# Shaping an antibody interface against the TonB C-terminal domain

The target is the TonB family C-terminal domain from Enterobacterales.

Target sequence (residues cited without a prefix): MSGHQGWQSEVHQRIAKTKRYPRAALRYRSTGVSHIKVVLDSRGQVIAASLLNSSGTKILDKEALATISRAAPFPTPPETLLVDGRVEFIAPIVFDTTSI

Starting antibody Fv (heavy chain H: and light chain L:, each numbered sequentially): VH: QVQLKQSDAELVKPGASVKISCKASGYTFDDFYMHWVKQKPEQGLDWIGYIDFDDGDTKYNEKFKDKVTLTADKSSSTASMHLNSLTSEDSAVYFCKRAHNELGYWGQGTTLTVSS VL: DILMTQSHKFMSTSVGDRVSITCKASQDVSFLLAWYQQKPGRSPKVLIYSAKIHYTGVPDRFTGSGSGTDFTLTISNVQSEDLTDYFCQQYFNGPLTFGVGTKLELK

Co-folded model of the target and the binder:
Amino acid sequence: MSGHQGWQSEVHQRIAKTKRYPRAALRYRSTGVSHIKVVLDSRGQVIAASLLNSSGTKILDKEALATISRAAPFPTPPETLLVDGRVEFIAPIVFDTTSI
Amino acid sequence: QVQLKQSDAELVKPGASVKISCKASGYTFDDFYMHWVKQKPEQGLDWIGYIDFDDGDTKYNEKFKDKVTLTADKSSSTASMHLNSLTSEDSAVYFCKRAHNELGYWGQGTTLTVSS
Amino acid sequence: DILMTQSHKFMSTSVGDRVSITCKASQDVSFLLAWYQQKPGRSPKVLIYSAKIHYTGVPDRFTGSGSGTDFTLTISNVQSEDLTDYFCQQYFNGPLTFGVGTKLELK
């Protein structure tokens, strides 16, 4: 429980700390969520990142993919999560300006 | 100043094909897709899909995948929607729009009438 | 697909009244919901995005509220120009989907 969910929590925290709202997107008032399919190796390096579901706005989708690239390397995955030395997950990258 | 100017209304026969165009000015191609939406008065709005001006990449709503082909020409700033094998169910107003919701930049709409 | 349900296709009101239009999503869409106004023969105009945020130039009498699955557009002090169509749209997940709309009519 703690190792698996602890790792997932660290991954989400890493993404949250790395995400940035593009300045132009704020000016456009663009909001949405991009769902990124991420594949990591056993060291937490990104092997693949692809747009699983678009936010509907290109600048946000581009930043979502850039966020995943910048966040690498991720925390080392527990060996119990690896399948053929890889782990895959879906990352929702949320762009929300409700507090602005 | 974003402006989306759509082609004129079309009256066509069943079985034909039609092209509806949308010319953009003030549009930032690096930042936005061009979306298309179908509206029938009593059935509301259906999202058709979007196209990326830079590389022509598209995403379609499954219900339109066999009906619609989206294209874009960056040099003329024009996106186009081709509808094939027209039936009365295709009679609608079609809109191009920038992004899915945020800035309210919609074309004026193009009325397609498929006469029986 | 995420189904967006507006339970009333028609609502009757009077100028000066307060009216609330509801929209329910078939699954959690967080705050990623927009409200549109559409007058006959015109393109839709966005009123509200991110469930609660006014688009530029939208009068204060329009208020968006809710999150998750239950959303409300409230019009306080209804004006004659407000007697038209309103619909919601989710942009949480593709395909993007719309409510069928609510027509606000004079009582």

All structures and binding outcomes here are computational predictions, not experimental measurements.

## Heavy-chain loops and their light-chain neighbors

The first candidate is H:Y33->F/L:F92->S. H:Y33 lies against G56, T57 and K58 and hydrogen-bonds to D61, while L:F92 rests on V33. Predicted binding is much weaker, and the starting design remains the incumbent. No reliable complex emerges. Losing the tyrosine hydroxyl, the light-chain ring or both could be responsible.

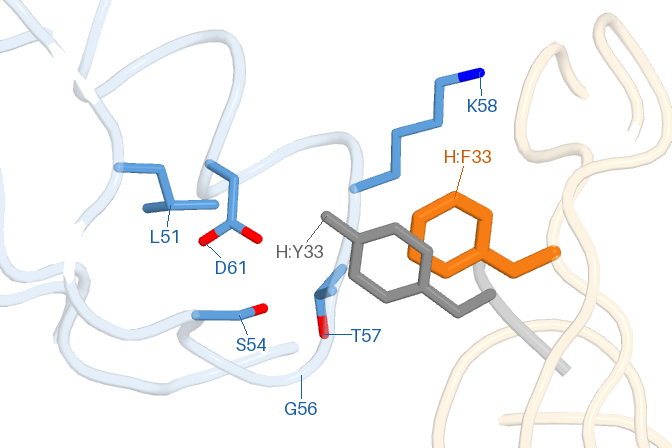
H:Y33->F near G56, K58 and D61, with the old side chain gray, the new one orange and target residues blue. The close-ups each come from a single predicted structure, whose polar contacts are dashed; only those that persist from model to model count as bonds in the text.

H:L103->P replaces a CDR-H3 leucine that leans on Y28. The substitution is computed to be favorable and joins the incumbent. Proline makes no persistent target contact, so the contacts do not explain the gain; its restricted backbone may help shape the loop.

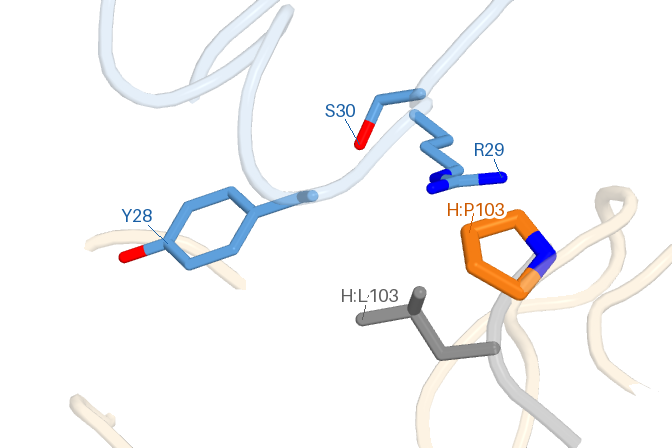
H:L103->P beside Y28, R29 and S30.

Next door, H:E102->F changes a glutamate that now only grazes Y28 and S30. The modelled interaction gets much weaker, so glutamate stays. The antibody has no dependable placement, perhaps because a bulky hydrophobic ring suits this largely polar stretch poorly.

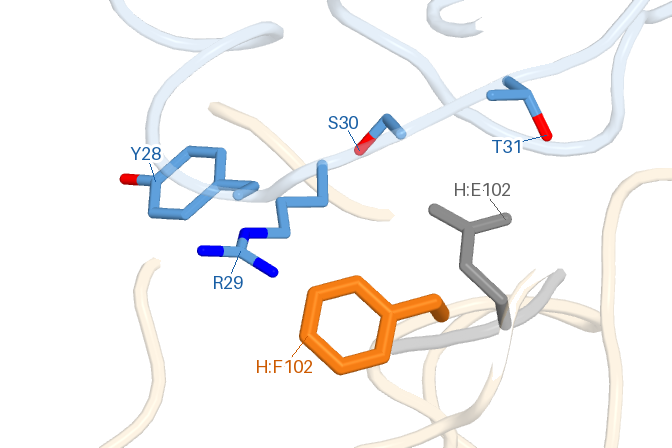
H:E102->F near target residues Y28 through T31.

H:D52->E/L:L32->M alters an aspartate salt-bridged to K58 and a leucine nestled against G32 and V33. This candidate is far inferior by the score and is dropped, with no credible bound structure. Both substitutions preserve chemical character but lengthen the side chain, suggesting that at least one site needs a precise fit.

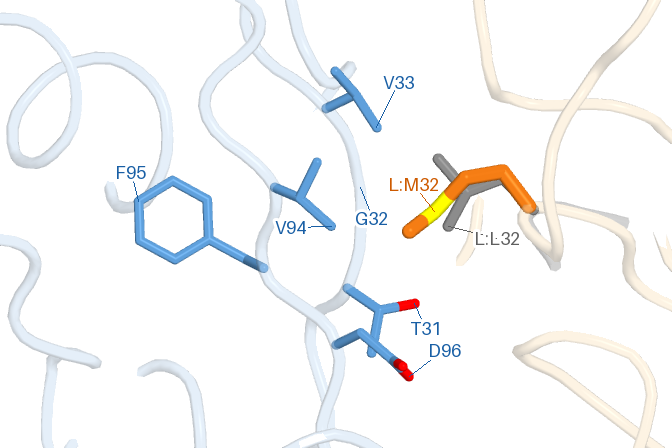
L:L32->M beside T31, G32 and V33.

In H:D30->R/L:F31->Y, the original aspartate brushes K58 and the phenylalanine sits against D96. Predicted binding is weaker, and the incumbent stands. H:R30 makes a backbone hydrogen bond to K58 but brings positive charge near K62, while L:Y31 scarcely reaches D96. The hydrogen bond from H:D31 to Y28 also disappears. Charge repulsion and looser packing may both contribute.

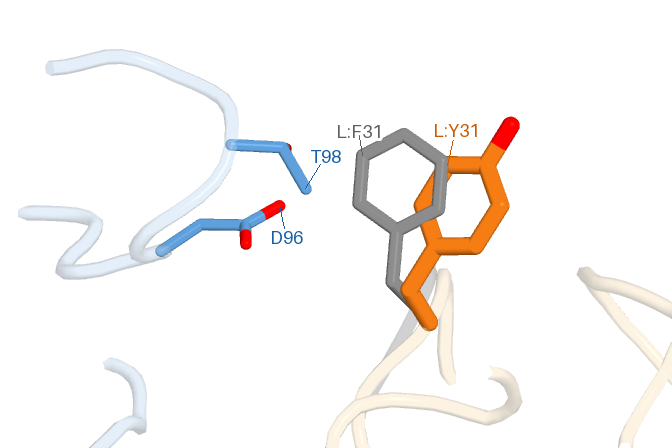
L:F31->Y near D96 and T98.

H:N101->F/L:S50->A changes an asparagine hydrogen-bonded to T57 and the T31 backbone, along with a serine hydrogen-bonded to T31. The pair is computed to be unfavorable and is set aside. Both replacements merely skim T31. Neither side chain can form those hydrogen bonds, which probably accounts for the loss.

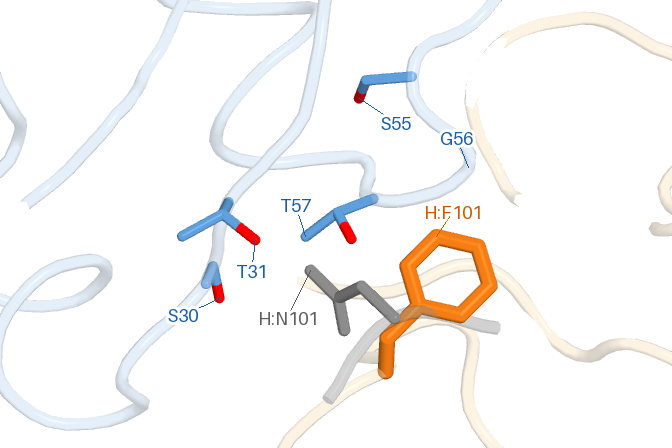
H:N101->F among S30, T31 and T57.

## CDR-H1 and the surface around K58

H:Y33->L exchanges the tyrosine that covers G56, T57, K58 and D61 and hydrogen-bonds to D61. The modelled interaction becomes much weaker, and tyrosine is retained. No trustworthy arrangement is found. This single substitution suggests that hydrophobicity alone cannot replace a flat ring with a polar tip.

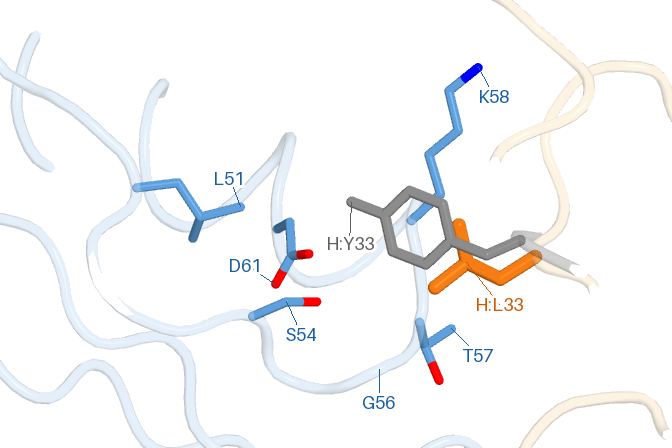
H:Y33->L laid onto the incumbent's pose near G56, K58 and D61.

H:Y33->L/H:H100->R repeats that substitution and also replaces a histidine that touches G56 and hydrogen-bonds to the S55 backbone. The candidate is far inferior by the score and is discarded. Its binding geometry is uncertain. Since H:L33 alone already carries a large penalty, we learn only that arginine does not rescue it.

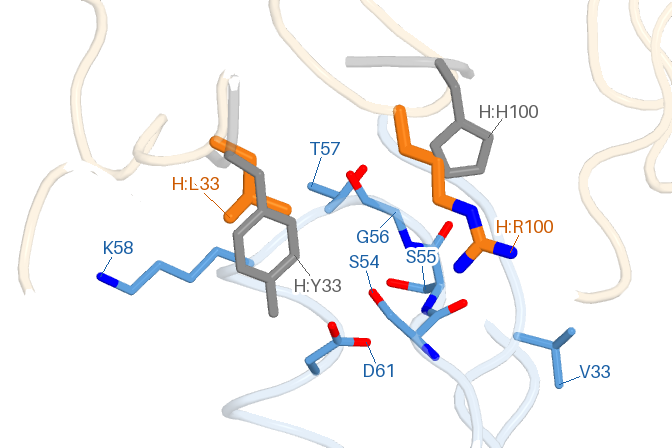
H:Y33->L/H:H100->R overlaid on the incumbent's pose beside S55, G56 and D61.

H:Y33->R puts a positive side chain in place of the tyrosine that contacts both K58 and D61. Predicted binding is much weaker, leaving the incumbent unchanged. Arginine could in principle pair with D61, but no convincing complex forms. Like leucine, it lacks the aromatic ring, and it might also repel K58.

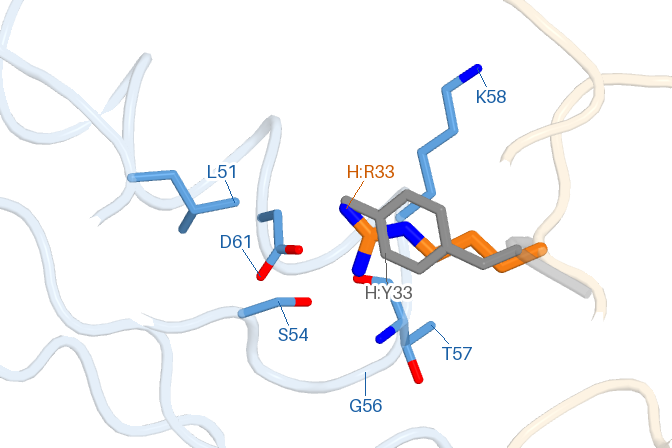
H:Y33->R superimposed on the incumbent's pose near K58 and D61.

H:Y33->L/L:G94->Y changes the same tyrosine together with a CDR-L3 glycine in faint contact with N53. The combination is computed to be strongly unfavorable and is not kept. Again there is no reliable structure, and the leucine's penalty hides whatever L:Y94 does.

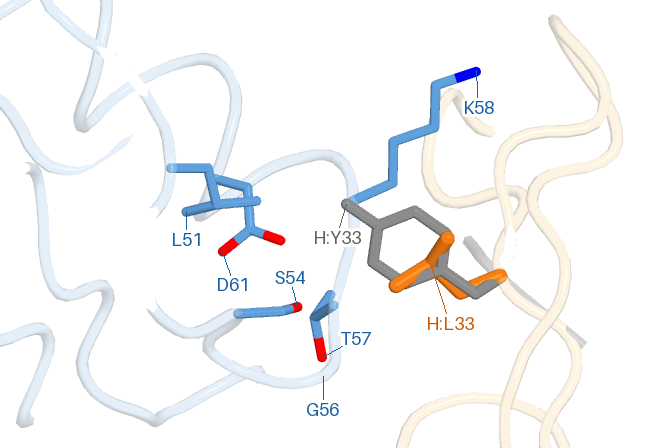
H:Y33->L placed on the incumbent's pose beside G56, T57 and K58.

H:T28->W enlarges a threonine that lightly touches the target's Y28. Predicted binding is essentially unchanged, so threonine stays. Tryptophan also only grazes Y28, while contacts elsewhere are both gained and lost. Extra bulk seems to offer little at this edge.

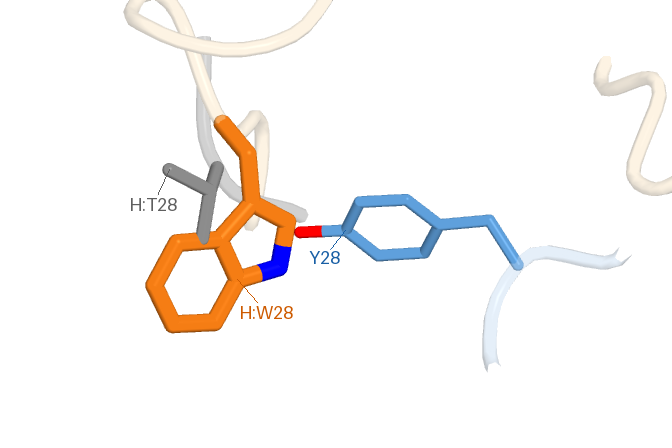
H:T28->W beside the target's Y28.

## CDR-L3 and the surrounding contacts

H:Y50->N/L:L96->F replaces a CDR-H2 tyrosine resting on S54 and a CDR-L3 leucine with no lasting target contact. The modelled interaction gets much stronger, and both substitutions enter the incumbent. H:N50 has no stable contact with the target, whereas L:F96 lies against S55 and G56.

Glycine leaves its backbone accessible to a flat ring, and shrinking H:Y50 may make room for that ring. Neither substitution is tested alone, however, so the gain belongs to the pair.

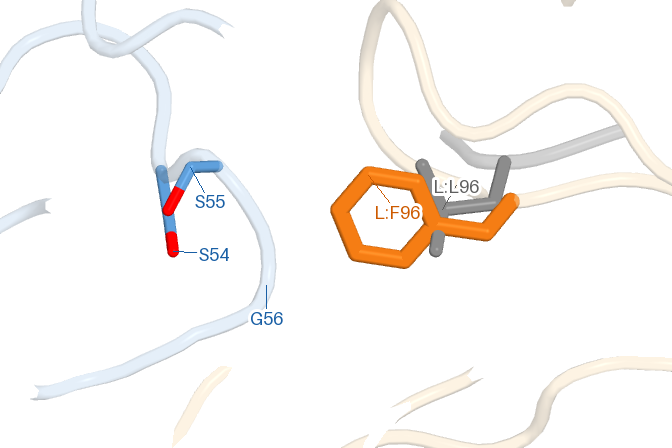
L:L96->F beside S54, S55 and G56.

L:G94->T adds a side chain to a glycine that now has no consistent target contact. The candidate is about level by the score and is not adopted. Threonine touches N53 and hydrogen-bonds to it through both backbone and side chain. Such bonds may do little more than replace bonds to water.

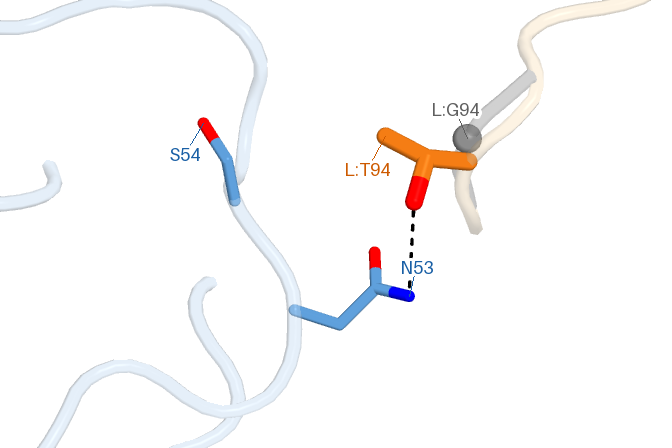
L:G94->T near N53 and S54.

H:Y33->F/L:F92->L revisits the tyrosine bonded to D61 and the phenylalanine now lying against V33 and the target's H35. Predicted binding is weaker, and both original residues stay. H:F33 still covers G56, T57 and K58 but loses D61, while L:L92 only brushes V33, H35 and S54. The ring apparently preserves much of the tyrosine's packing; the cost could come from the missing hydroxyl, the looser light-chain fit or both.

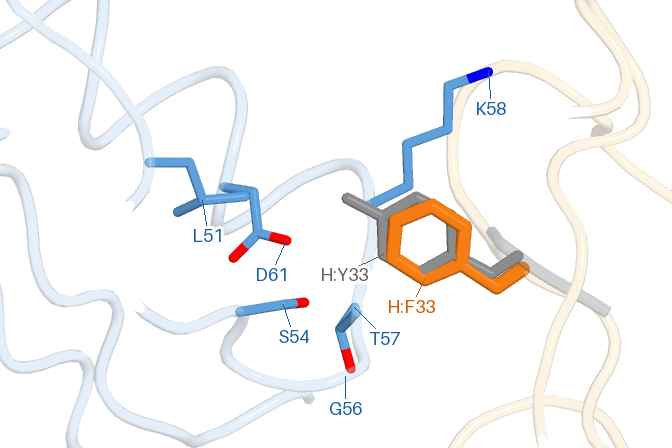
H:Y33->F alongside G56, T57, K58 and D61.

L:Y91->P removes a tyrosine that hydrogen-bonds to T31. It is computed to be strongly unfavorable, and the incumbent holds. Proline makes only glancing contact with G32, V33 and S55. In addition, L:F31 loses its packing against V94 and D96, and L:L32 against T31. Proline therefore may disturb the neighboring loop as well as removing a hydrogen bond.

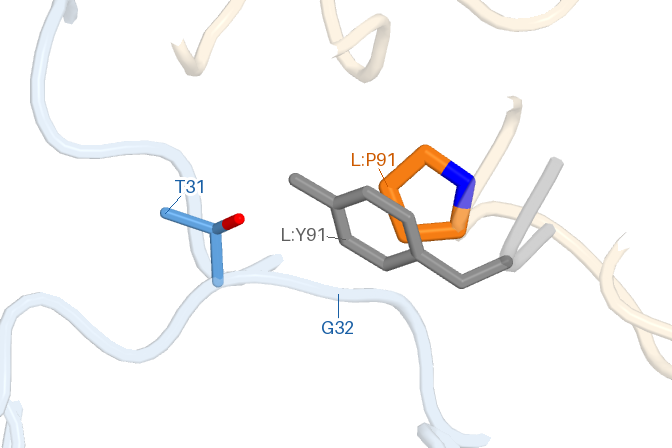
L:Y91->P near T31 and G32.

## The edges near Y28 and N53

In H:D30->G/H:N101->R, the aspartate being replaced bonds through its backbone to K62, and the asparagine now hydrogen-bonds to the R29 backbone. The candidate is far inferior by the score and is rejected. The H:G30 backbone bonds to K58 instead. H:R101 lies along R29 and bonds to the backbones of Y28 and R29, but H:D31 loses its hydrogen bond and packing with Y28. Glycine may loosen CDR-H1, or arginine may crowd this corner.

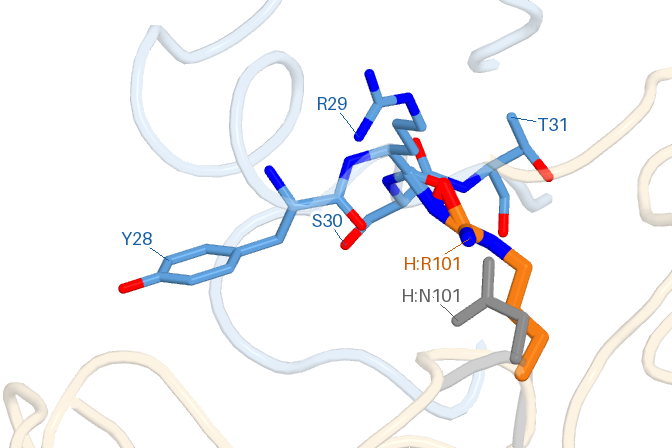
H:N101->R beside Y28, R29 and S30.

L:N93->Y replaces an asparagine that rests against N53. Predicted binding is stronger, and this candidate becomes the incumbent. Tyrosine spans both N53 and the target's H35, while L:Y91 regains contact with G32 and the L:G94 backbone bonds to N53. The broader ring probably covers these strand residues better and helps seat CDR-L3.

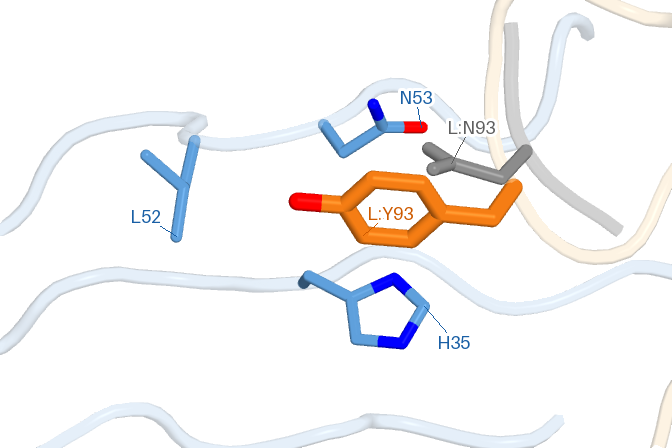
L:N93->Y near the target's H35, L52 and N53.

## The whole interface

The best design overall carries H:Y50->N/H:L103->P/L:N93->Y/L:L96->F. Its predicted binding is much stronger than the starting design's, and its interface is modelled with confidence.

Final sequence: VH: QVQLKQSDAELVKPGASVKISCKASGYTFDDFYMHWVKQKPEQGLDWIGNIDFDDGDTKYNEKFKDKVTLTADKSSSTASMHLNSLTSEDSAVYFCKRAHNEPGYWGQGTTLTVSS VL: DILMTQSHKFMSTSVGDRVSITCKASQDVSFLLAWYQQKPGRSPKVLIYSAKIHYTGVPDRFTGSGSGTDFTLTISNVQSEDLTDYFCQQYFYGPFTFGVGTKLELK

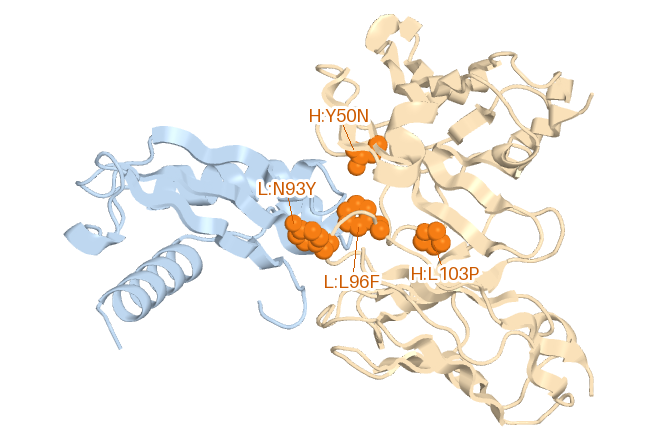
The final complex, with the target pale blue, the antibody pale orange and side chains that differ from the start as orange spheres.

The predictions favor a heavy chain that grips the stretch from G56 to D61. Tyrosine at H:33 supplies both a ring and a hydroxyl, and every candidate replacing it fares worse. H:D52 and H:D54 provide negative charges for K58, H:H35 bonds to the G56 backbone, and H:D31 and H:F32 hold Y28. In CDR-H3, proline is preferred to leucine at H:103.

On the light chain, the predictions favor hydroxyl-bearing partners for T31 at L:S50 and L:Y91, and leucine at L:32 against G32 and V33. Aromatic rings suit CDR-L3: L:F92 on V33, L:Y93 across H35 and N53, and L:F96 over G56, accompanied by the smaller H:N50.

They argue against phenylalanine at H:102 and proline at L:91. Less certainly, because the substitutions come in pairs, they also discourage positive charge near K62, bulky residues at H:101, and longer side chains at H:52 and L:32.